# Mutating an antibody Fv against a Nocardioides YCII-related protein

The starting design is an antibody Fv that sits across helices and strands of its target, a YCII-related domain-containing protein from Nocardioides. All structures and binding effects here are computed, not measured.

Target: MNFLLLLGGPDHHDRWDALSKDERDQAHADFIAFEKALVERGTRLAGDAVGRPETARTIHTDGTVTEGPFAESVEQLGGFILIDVPTIDDATELADLLPKRFATEIRPCLEVKLS

Starting design: VH: QVQLQESGPGLVKPSETLSLTCTVSGGSISSDDSYWGWIRQPPGKGLEWIGSIHSSGGKNYNPSLKSRVTISVDTSKNQFSLKMNSMTAADTAVYYCARHEYIEGPENEKLPYLVFDYWGQGTLVTVSS VL: QSALTQPPSVSGAPGQRVAISCTGSSADSRYIGHVHWYQQLPRTAPKLLIYGDDNRPSGVPDRFSGSQSGTSASLVITGLQPEDEADYFCQSLGFLSSRRVFGTGTKVTVL

In silico complex, binder last:
């Protein structure tokens, strides 16, 4: 099953930039631990970091285009990882290895068939 | 001591598929902590990671090349391979195979680092123009 | 464009100090891991020189050192020797992409 992991949280980009050396070192170790565990349980399909909210553009339902993200929220998206693992419990256990200073949302993909 | 050696054709025609094999000796390809990777270097230019594979079958590819690259492992022959479709003159390069290994930091640092610690000699692949 | 940027070349006389920077090219560089350095002597494969920003593998002379600050890393060669004339590449791991990213490379010339 495919699961979308959304990493972020309040002031995510500023909090990331403000990490101390020790906090960055721990974040590096956490991402490596995640990769090591993922290769044993499933597959990484995609992933990337995303830009700050002000780099976004939103096309609204009335067709207008604005700068910024589509949802008004204090939480900011910092990045995503798409994984293929057997269950949501597997995805949750893997996501728990990611840096604990940031929130991770685990969203099942519907895998809509086009037949 | 682990040694890697690339083998395959030195010349490929445009639009054809490159096929390279890396033979691992002095160690097992089935190590739990190792990835096996391909890196290329156009003449006089920098290094570009193509992709890596774990012996369990887990793969990771450079996104810019993913649509035309396949990496595979053959544990019975202690080998891993690269296939790259639709070759062009821009793909002319020295192709390296390398081990991508977890190592720990010294002393009080327990952080694992993922490094390319053993490299093959490299093989020049020319796409005939 | 998402490459780690290095100066194309640096030079120094024997015994001098040279430094090579490795800098992310945009805001995306903030999400890369620890920096590793490779030395590539002419017509040879790269060889691991420094890992985890500042660690030397066994057999690497102590005149090679590394440092890291924010999204930038540096390789420093003190007491420059003629055999240090080579290409030097930084490399890191993209946290979310798991992409292995190499720097643009720096040629060190010993005058």
């Amino acid at each position: 099953m495919n699961f979308l992991l959304l990493l972020g949280g309040p002031d995510h980009h500023d909090r990331w930039d403000a990490l101390s050396k020790d906090e960055r070192d721990q974040a590096h170790a956490d991402f490596i631990a995640f990769e090591k565990a993922l290769v044993e349980r499933g597959t990484r399909l995609a992933g990337d970091a995303v830009g700050r909210p002000e780099t976004a553009r939103t096309i609204h339902t009335d067709g207008t285009v604005t700068e910024g993200p589509f949802a008004e929220s204090v939480e900011q998206l910092g990045g995503f990882i798409l994984i293929d693992v057997p269950t949501i419990d597997d995805a949750t256990e893997l996501a728990d290895l990611l840096p604990k200073r940031f929130a991770t949302e685990i969203r099942p993909c519907l895998e809509v068939k086009l037949s | 001591q682990v040694q890697l050696q690339e083998s395959g054709p030195g010349l490929v025609k445009p639009s054809e598929t490159l096929s390279l094999t890396c033979t691992v000796s002095g160690g097992s390809i089935s190590s739990d902590d190792s990835y096996w990777g391909w890196i290329r270097q156009p003449p006089g230019k920098g290094l570009e990671w193509i992709g890596s594979i774990h012996s369990s079958g887990g793969k990771n590819y450079n996104p810019s090349l993913k649509s035309r690259v396949t990496i595979s492992v053959d544990t019975s022959k202690n080998q891993f391979s690269l296939k790259m479709n639709s070759m062009t003159a821009a793909d002319t390069a020295v192709y390296y195979c390398a081990r991508h290994e977890y190592i720990e930091g010294p002393e009080n640092e327990k952080l694992p680092y993922l490094v390319f610690d053993y490299w093959g000699q490299g093989t020049l692949v020319t796409v005939s123009s | 464009q998402s490459a780690l940027t290095q100066p194309p070349s640096v030079s120094g006389a024997p015994g001098q100090r040279v430094a090579i920077s490795c800098t992310g090219s945009s805001a995306d560089s903030r999400y890369i891991g620890h920096v590793h350095w490779y030395q590539q002597l002419p017509r040879t494969a790269p060889k691991l020189l420094i890992y985890g920003d500042d660690n030397r593998p066994s057999g690497v002379p102590d005149r090679f050192s590394g440092s890291q600050s924010g999204t930038s890393a540096s390789l420093v060669i003190t007491g420059l020797q003629p055999e240090d004339e080579a290409d030097y590449f930084c490399q890191s791991l993209g946290f979310l992409s798991s992409r292995r990213v190499f720097g643009t490379g720096t040629k060190v010339t010993v005058l």

Numbering runs sequentially along each chain. VH rests on the target's helical Ile32, Lys36 and Val39, with VH Asp33 salt-bridged to Lys36. VL Arg30 and Tyr31 lie against target Trp16, while VL Leu96 reaches the strands.

## VH Glu109 to Tyr

Problem: VH Glu109, in CDR-H3, has no lasting target contact. Does Tyr improve complementarity?

Solution: No, predicted binding is about unchanged. Tyr lies against target Asp25 and hydrogen-bonds to it, without evident benefit. Glu stays.

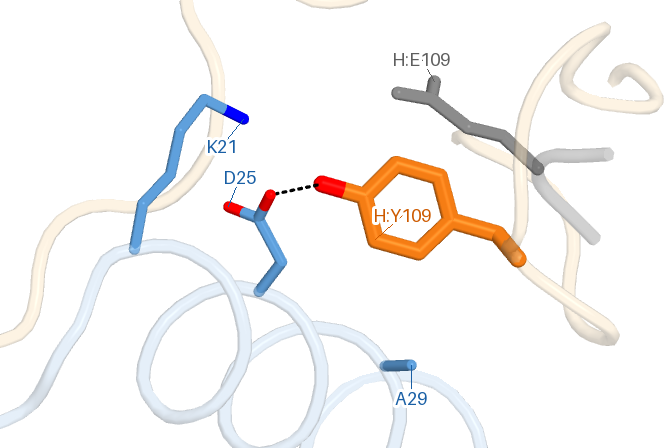
VH Glu109 (old, gray) to Tyr (new, orange), with target Lys21, Asp25 and Ala29 (blue). In every panel, a dashed line is a polar contact in that particular model; the description keeps to bonds found in a majority of the models.

## VH Tyr102 to His, Leu111 to His; VL Phe95 to Thr, Ser97 to Tyr

Problem: VH Tyr102 contacts target Ile32 and Lys36, and VH Leu111 meets Asp25. VL Phe95 rests on target His28 and Phe31, while VL Ser97 grazes the strands. Would this variant be preferred over the running best?

Solution: No, the starting design is predicted to bind far better and stays. The variant cannot be placed reliably on the target. Lost hydrophobic packing is plausible, but no single mutation can be blamed.

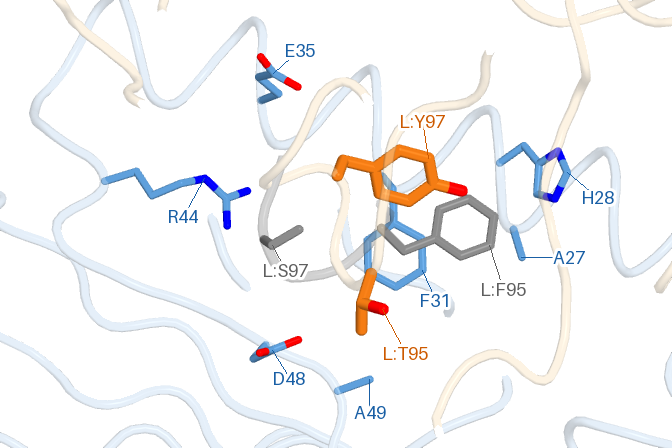
VL Ser97 to Tyr and Phe95 to Thr, overlaid on the earlier pose, with target His28, Phe31, Arg44 and Asp48.

## VH Gly58 to Ser

Problem: VH Gly58, in CDR-H2, just brushes target Val39. Is Ser tolerated without loss of affinity?

Solution: Yes, and predicted affinity even improves, so Ser is carried forward. It lightly touches target Val39, Gly42, Thr43 and Arg44. Target Glu35 also trades a salt bridge with VL Arg100 for a hydrogen bond with VH Tyr35. Later models show the serine hydrogen-bonding to the Arg44 backbone, which may contribute.

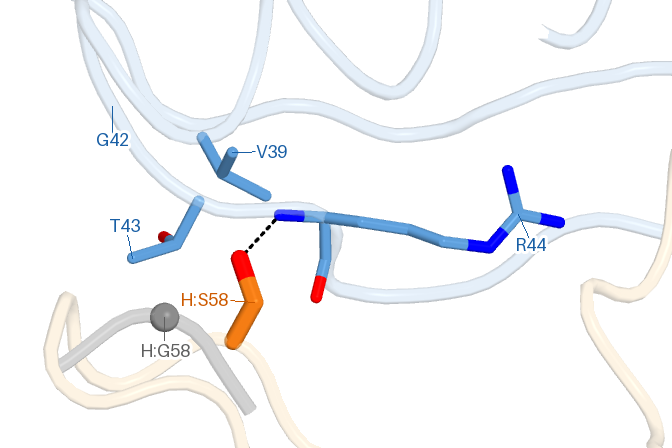
VH Gly58 to Ser, with target Val39, Gly42, Thr43 and Arg44.

## VH Tyr102 to Phe

Problem: VH Tyr102, in CDR-H3, lies on target Ile32 and Lys36. Does Phe improve complementarity?

Solution: Yes, modelled binding improves, and Phe joins the running best. It keeps both contacts and adds target Glu35, while VH Asp32 and Asp33 approach target Glu40 despite their like charges. Without its hydroxyl, the ring probably better suits Ile32 and the carbon stems of its charged neighbours.

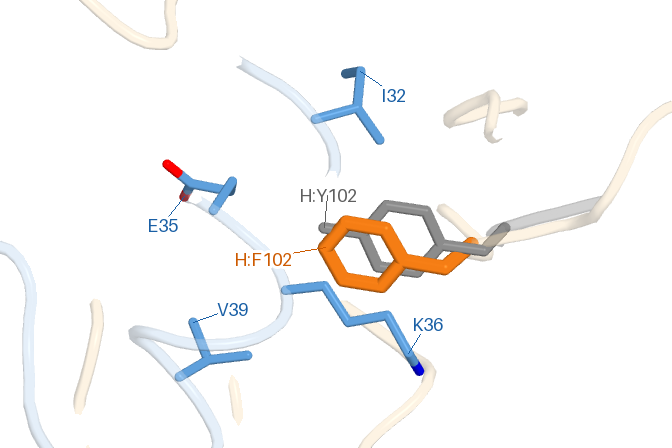
VH Tyr102 to Phe, with target Ile32, Glu35, Lys36 and Val39.

## VH Leu111 to Pro

Problem: VH Leu111, in CDR-H3, now rests on target Ala29. Would the Pro variant be preferred?

Solution: No, neither is predicted to bind better, so Leu stays. Pro also meets Ala29, suggesting that either can cover this small methyl group.

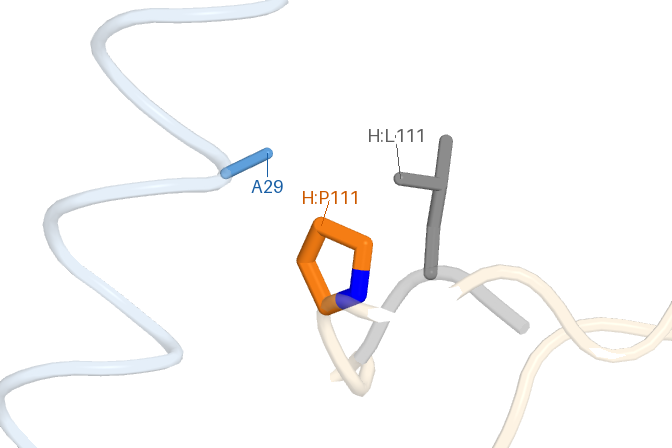
VH Leu111 to Pro beside target Ala29, with the old binder overlaid on the new pose.

## VL Leu96 to Phe

Problem: VL Leu96, in CDR-L3, nestles among target Leu7, Phe31, Asp48, Ala49 and Ile81. Is Phe tolerated without loss of affinity?

Solution: Yes, with predicted affinity about unchanged, and Leu stays. The ring also reaches target Gly78, Gly79 and Phe102, but a backbone hydrogen bond to Asp48 disappears. Gains and losses may cancel.

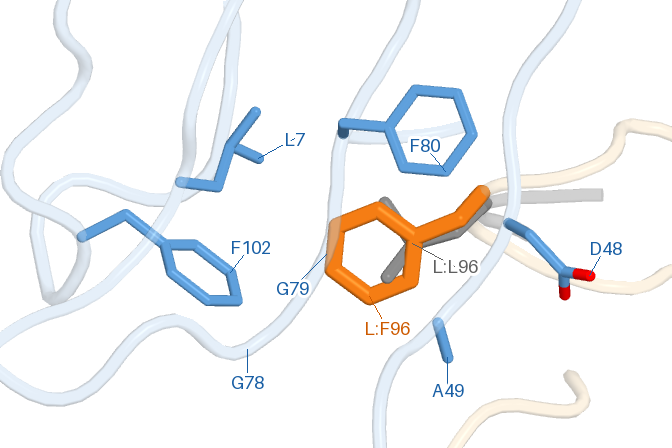
VL Leu96 to Phe, with target Leu7, Asp48, Gly78, Gly79 and Phe102.

## VL Ser98 to Gly

Problem: VL Ser98, in CDR-L3, leans on target Arg44. Does Gly improve the fit?

Solution: No, computed binding is much the same, and Ser stays. Gly only grazes Arg44, which gains a hydrogen bond with VL Phe95 and loses one with VH Ser58. The serine side chain at VL 98 seems dispensable.

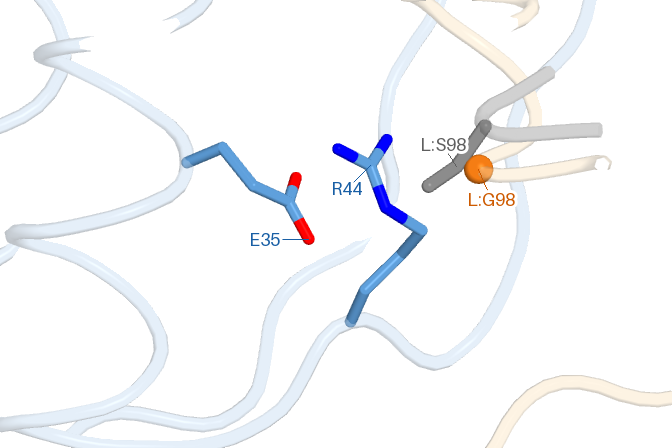
VL Ser98 to Gly, with target Glu35 and Arg44.

## VL Leu93 to Tyr

Problem: VL Leu93, in CDR-L3, scarcely reaches target Ile32. Would the Tyr variant be preferred?

Solution: No, the running best is predicted to bind better and stays. Tyr presses against target Ile32 and Glu35 and hydrogen-bonds to the latter. These added contacts do not explain the loss.

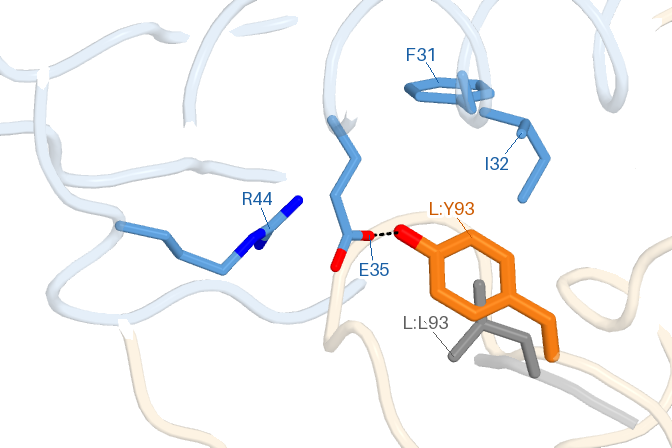
VL Leu93 to Tyr, with target Phe31, Ile32, Glu35 and Arg44.

## VH Glu109 to Asp

Problem: VH Glu109 still has no consistent partner on the target. Is the shorter Asp tolerated?

Solution: Yes, with expected affinity essentially unchanged. Asp keeps the charge and likewise finds no partner, which probably explains the tie. Glu stays.

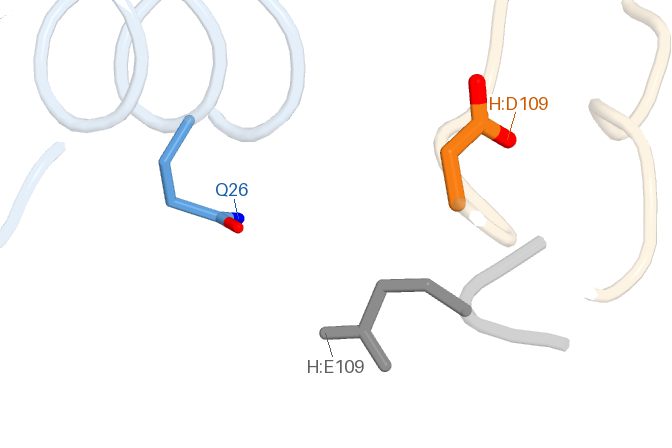
VH Glu109 to Asp, with target Gln26.

## VH Leu111 to Pro, Pro112 to Leu; VL Ile32 to Phe, Leu96 to Phe

Problem: VH Leu111 and Pro112 touch target Ala29, the proline also meeting target Ile32. In CDR-L1, the VL Ile32 backbone hydrogen-bonds to target His28, and VL Leu96 sits on the strands. Do these mutations together improve complementarity?

Solution: Yes, predicted binding improves, and all four are carried forward. VH Pro111 only brushes target Ala29, VH Leu112 lies against target Lys36, and VL Phe32 keeps the backbone bond. VL Phe96 reaches target Gly78, Gly79 and Phe102. VH Pro111 and VL Phe96 were each neutral alone, so the gain presumably needs one or both of the other mutations, perhaps in combination with them.

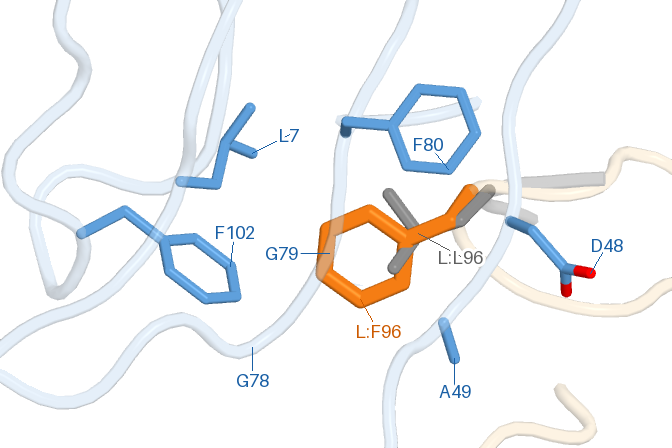
VL Leu96 to Phe in the combined variant, with target Leu7, Gly78, Gly79 and Phe102.

## VL Leu93 to Tyr, revisited

Problem: VL Leu93 now skims target His28, Phe31 and Ile32. Would Tyr be preferred in this setting?

Solution: No, neither is predicted to bind better, and Leu stays. Tyr again meets target Ile32 and hydrogen-bonds to Glu35. Its earlier penalty apparently depends on the surrounding residues.

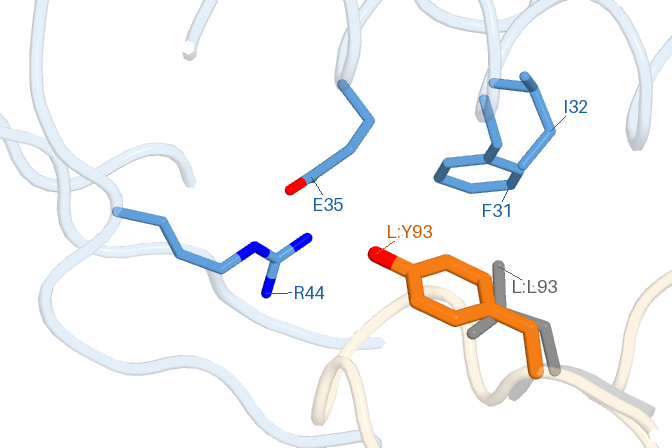
VL Leu93 to Tyr, with target Phe31, Ile32, Glu35 and Arg44.

## VL Phe96 to Thr

Problem: VL Phe96 covers target Leu7, Asp48, Ala49, Gly78, Gly79 and Phe102. Is Thr tolerated without loss of affinity?

Solution: No, predicted affinity falls, so Phe stays. Thr retains only the Asp48 contact and a backbone hydrogen bond to target Arg44. It is probably too small and polar for a largely nonpolar patch that Leu or Phe can fill.

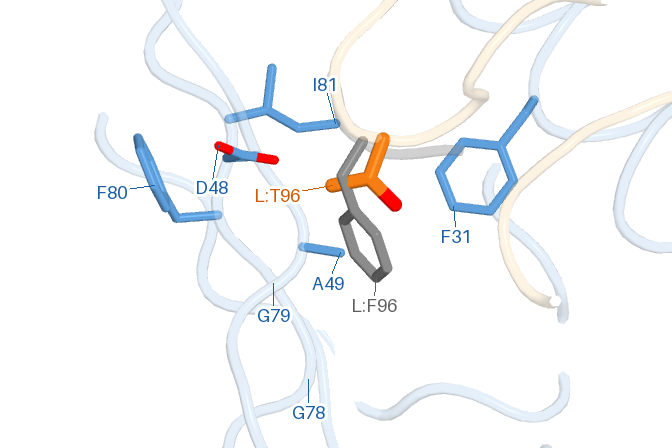
VL Phe96 to Thr, with target Asp48, Ala49, Gly78 and Gly79.

## VH Ser56 to Asp, Ser58 to Asn, Leu114 to Ile; VL Ser97 to Thr

Problem: VH Ser56 grazes target Val39, Gly42 and Thr43, and VH Leu114 brushes target Ile32. VH Ser58 and VL Ser97 hydrogen-bond with target Arg44. Do these mutations improve complementarity?

Solution: No, modelled binding is about level, and none is kept. VH Asp56 skims target Glu40, VH Asn58 bonds to the target Val39 backbone, VH Ile114 meets target Ile32 and Glu35, and VL Thr97 touches target Asp48. These contacts may merely offset the lost Arg44 bonds.

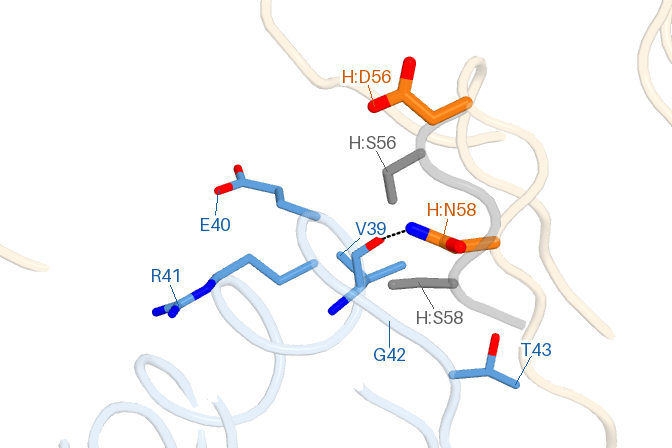
VH Ser58 to Asn and Ser56 to Asp near target Val39, Glu40 and Gly42, with the old binder overlaid on the new pose.

## VH Leu112 to Asp

Problem: VH Leu112, in CDR-H3, lies against target Lys36. Would the Asp variant be preferred?

Solution: No, neither is predicted to bind better, so Leu stays. Asp forms a salt bridge with Lys36. Lysine offers both a carbon stem and a charged tip, and either seems to serve here.

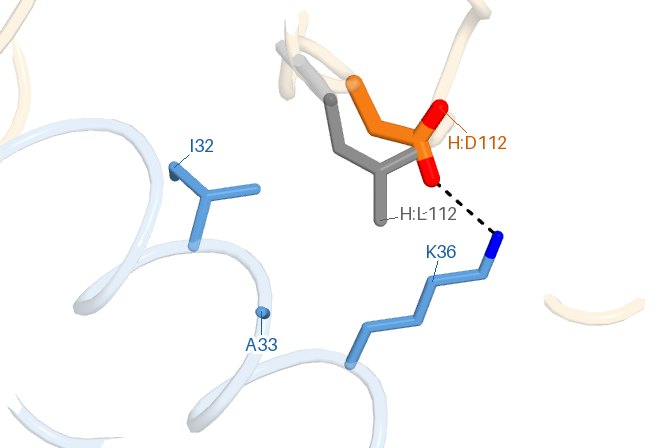
VH Leu112 to Asp, with target Ile32, Ala33 and Lys36.

## What this target wants

The overall best design carries VH Gly58 to Ser, Tyr102 to Phe, Leu111 to Pro and Pro112 to Leu, plus VL Ile32 to Phe and Leu96 to Phe. It is predicted to bind far better than the start, with a confidently modelled interface.

Sequence: VH: QVQLQESGPGLVKPSETLSLTCTVSGGSISSDDSYWGWIRQPPGKGLEWIGSIHSSGSKNYNPSLKSRVTISVDTSKNQFSLKMNSMTAADTAVYYCARHEFIEGPENEKPLYLVFDYWGQGTLVTVSS VL: QSALTQPPSVSGAPGQRVAISCTGSSADSRYFGHVHWYQQLPRTAPKLLIYGDDNRPSGVPDRFSGSQSGTSASLVITGLQPEDEADYFCQSLGFFSSRRVFGTGTKVTVL

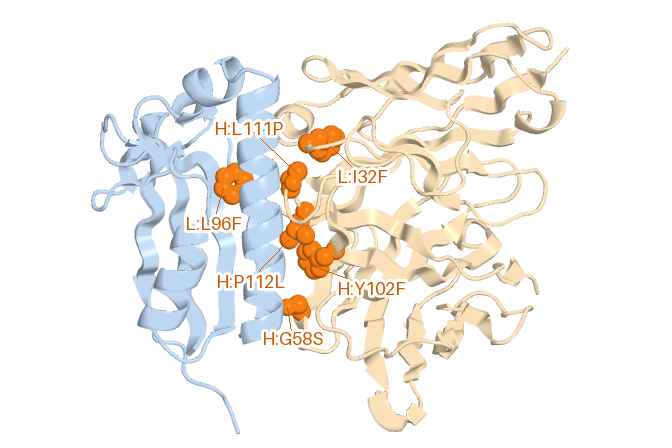
The whole complex, with the target pale blue, the binder pale orange and mutated side chains as orange spheres.

The predictions favor two hydrophobic anchors: Phe over Tyr at VH 102, on the helix bearing target Ile32 and Lys36, and Phe or Leu at VL 96, on the strands. They also favor Ser over Gly at VH 58, beside the target Arg44 backbone.

Other contacts look worth keeping, though none was tested alone. These are VL Phe95 on target His28 and Phe31, VL Tyr31 on target Trp16, and the salt bridges from VH Asp33 to target Lys36 and VL Arg30 to target Asp17. VH 109, VH 112 and VL 98 appear more permissive.

The predictions argue against Thr at VL 96 and against the combined change that put polar residues at VH 102, VH 111 and VL 95. Tyr at VL 93 is neutral at best despite its hydrogen bond, so an added contact alone is no reason to expect tighter binding.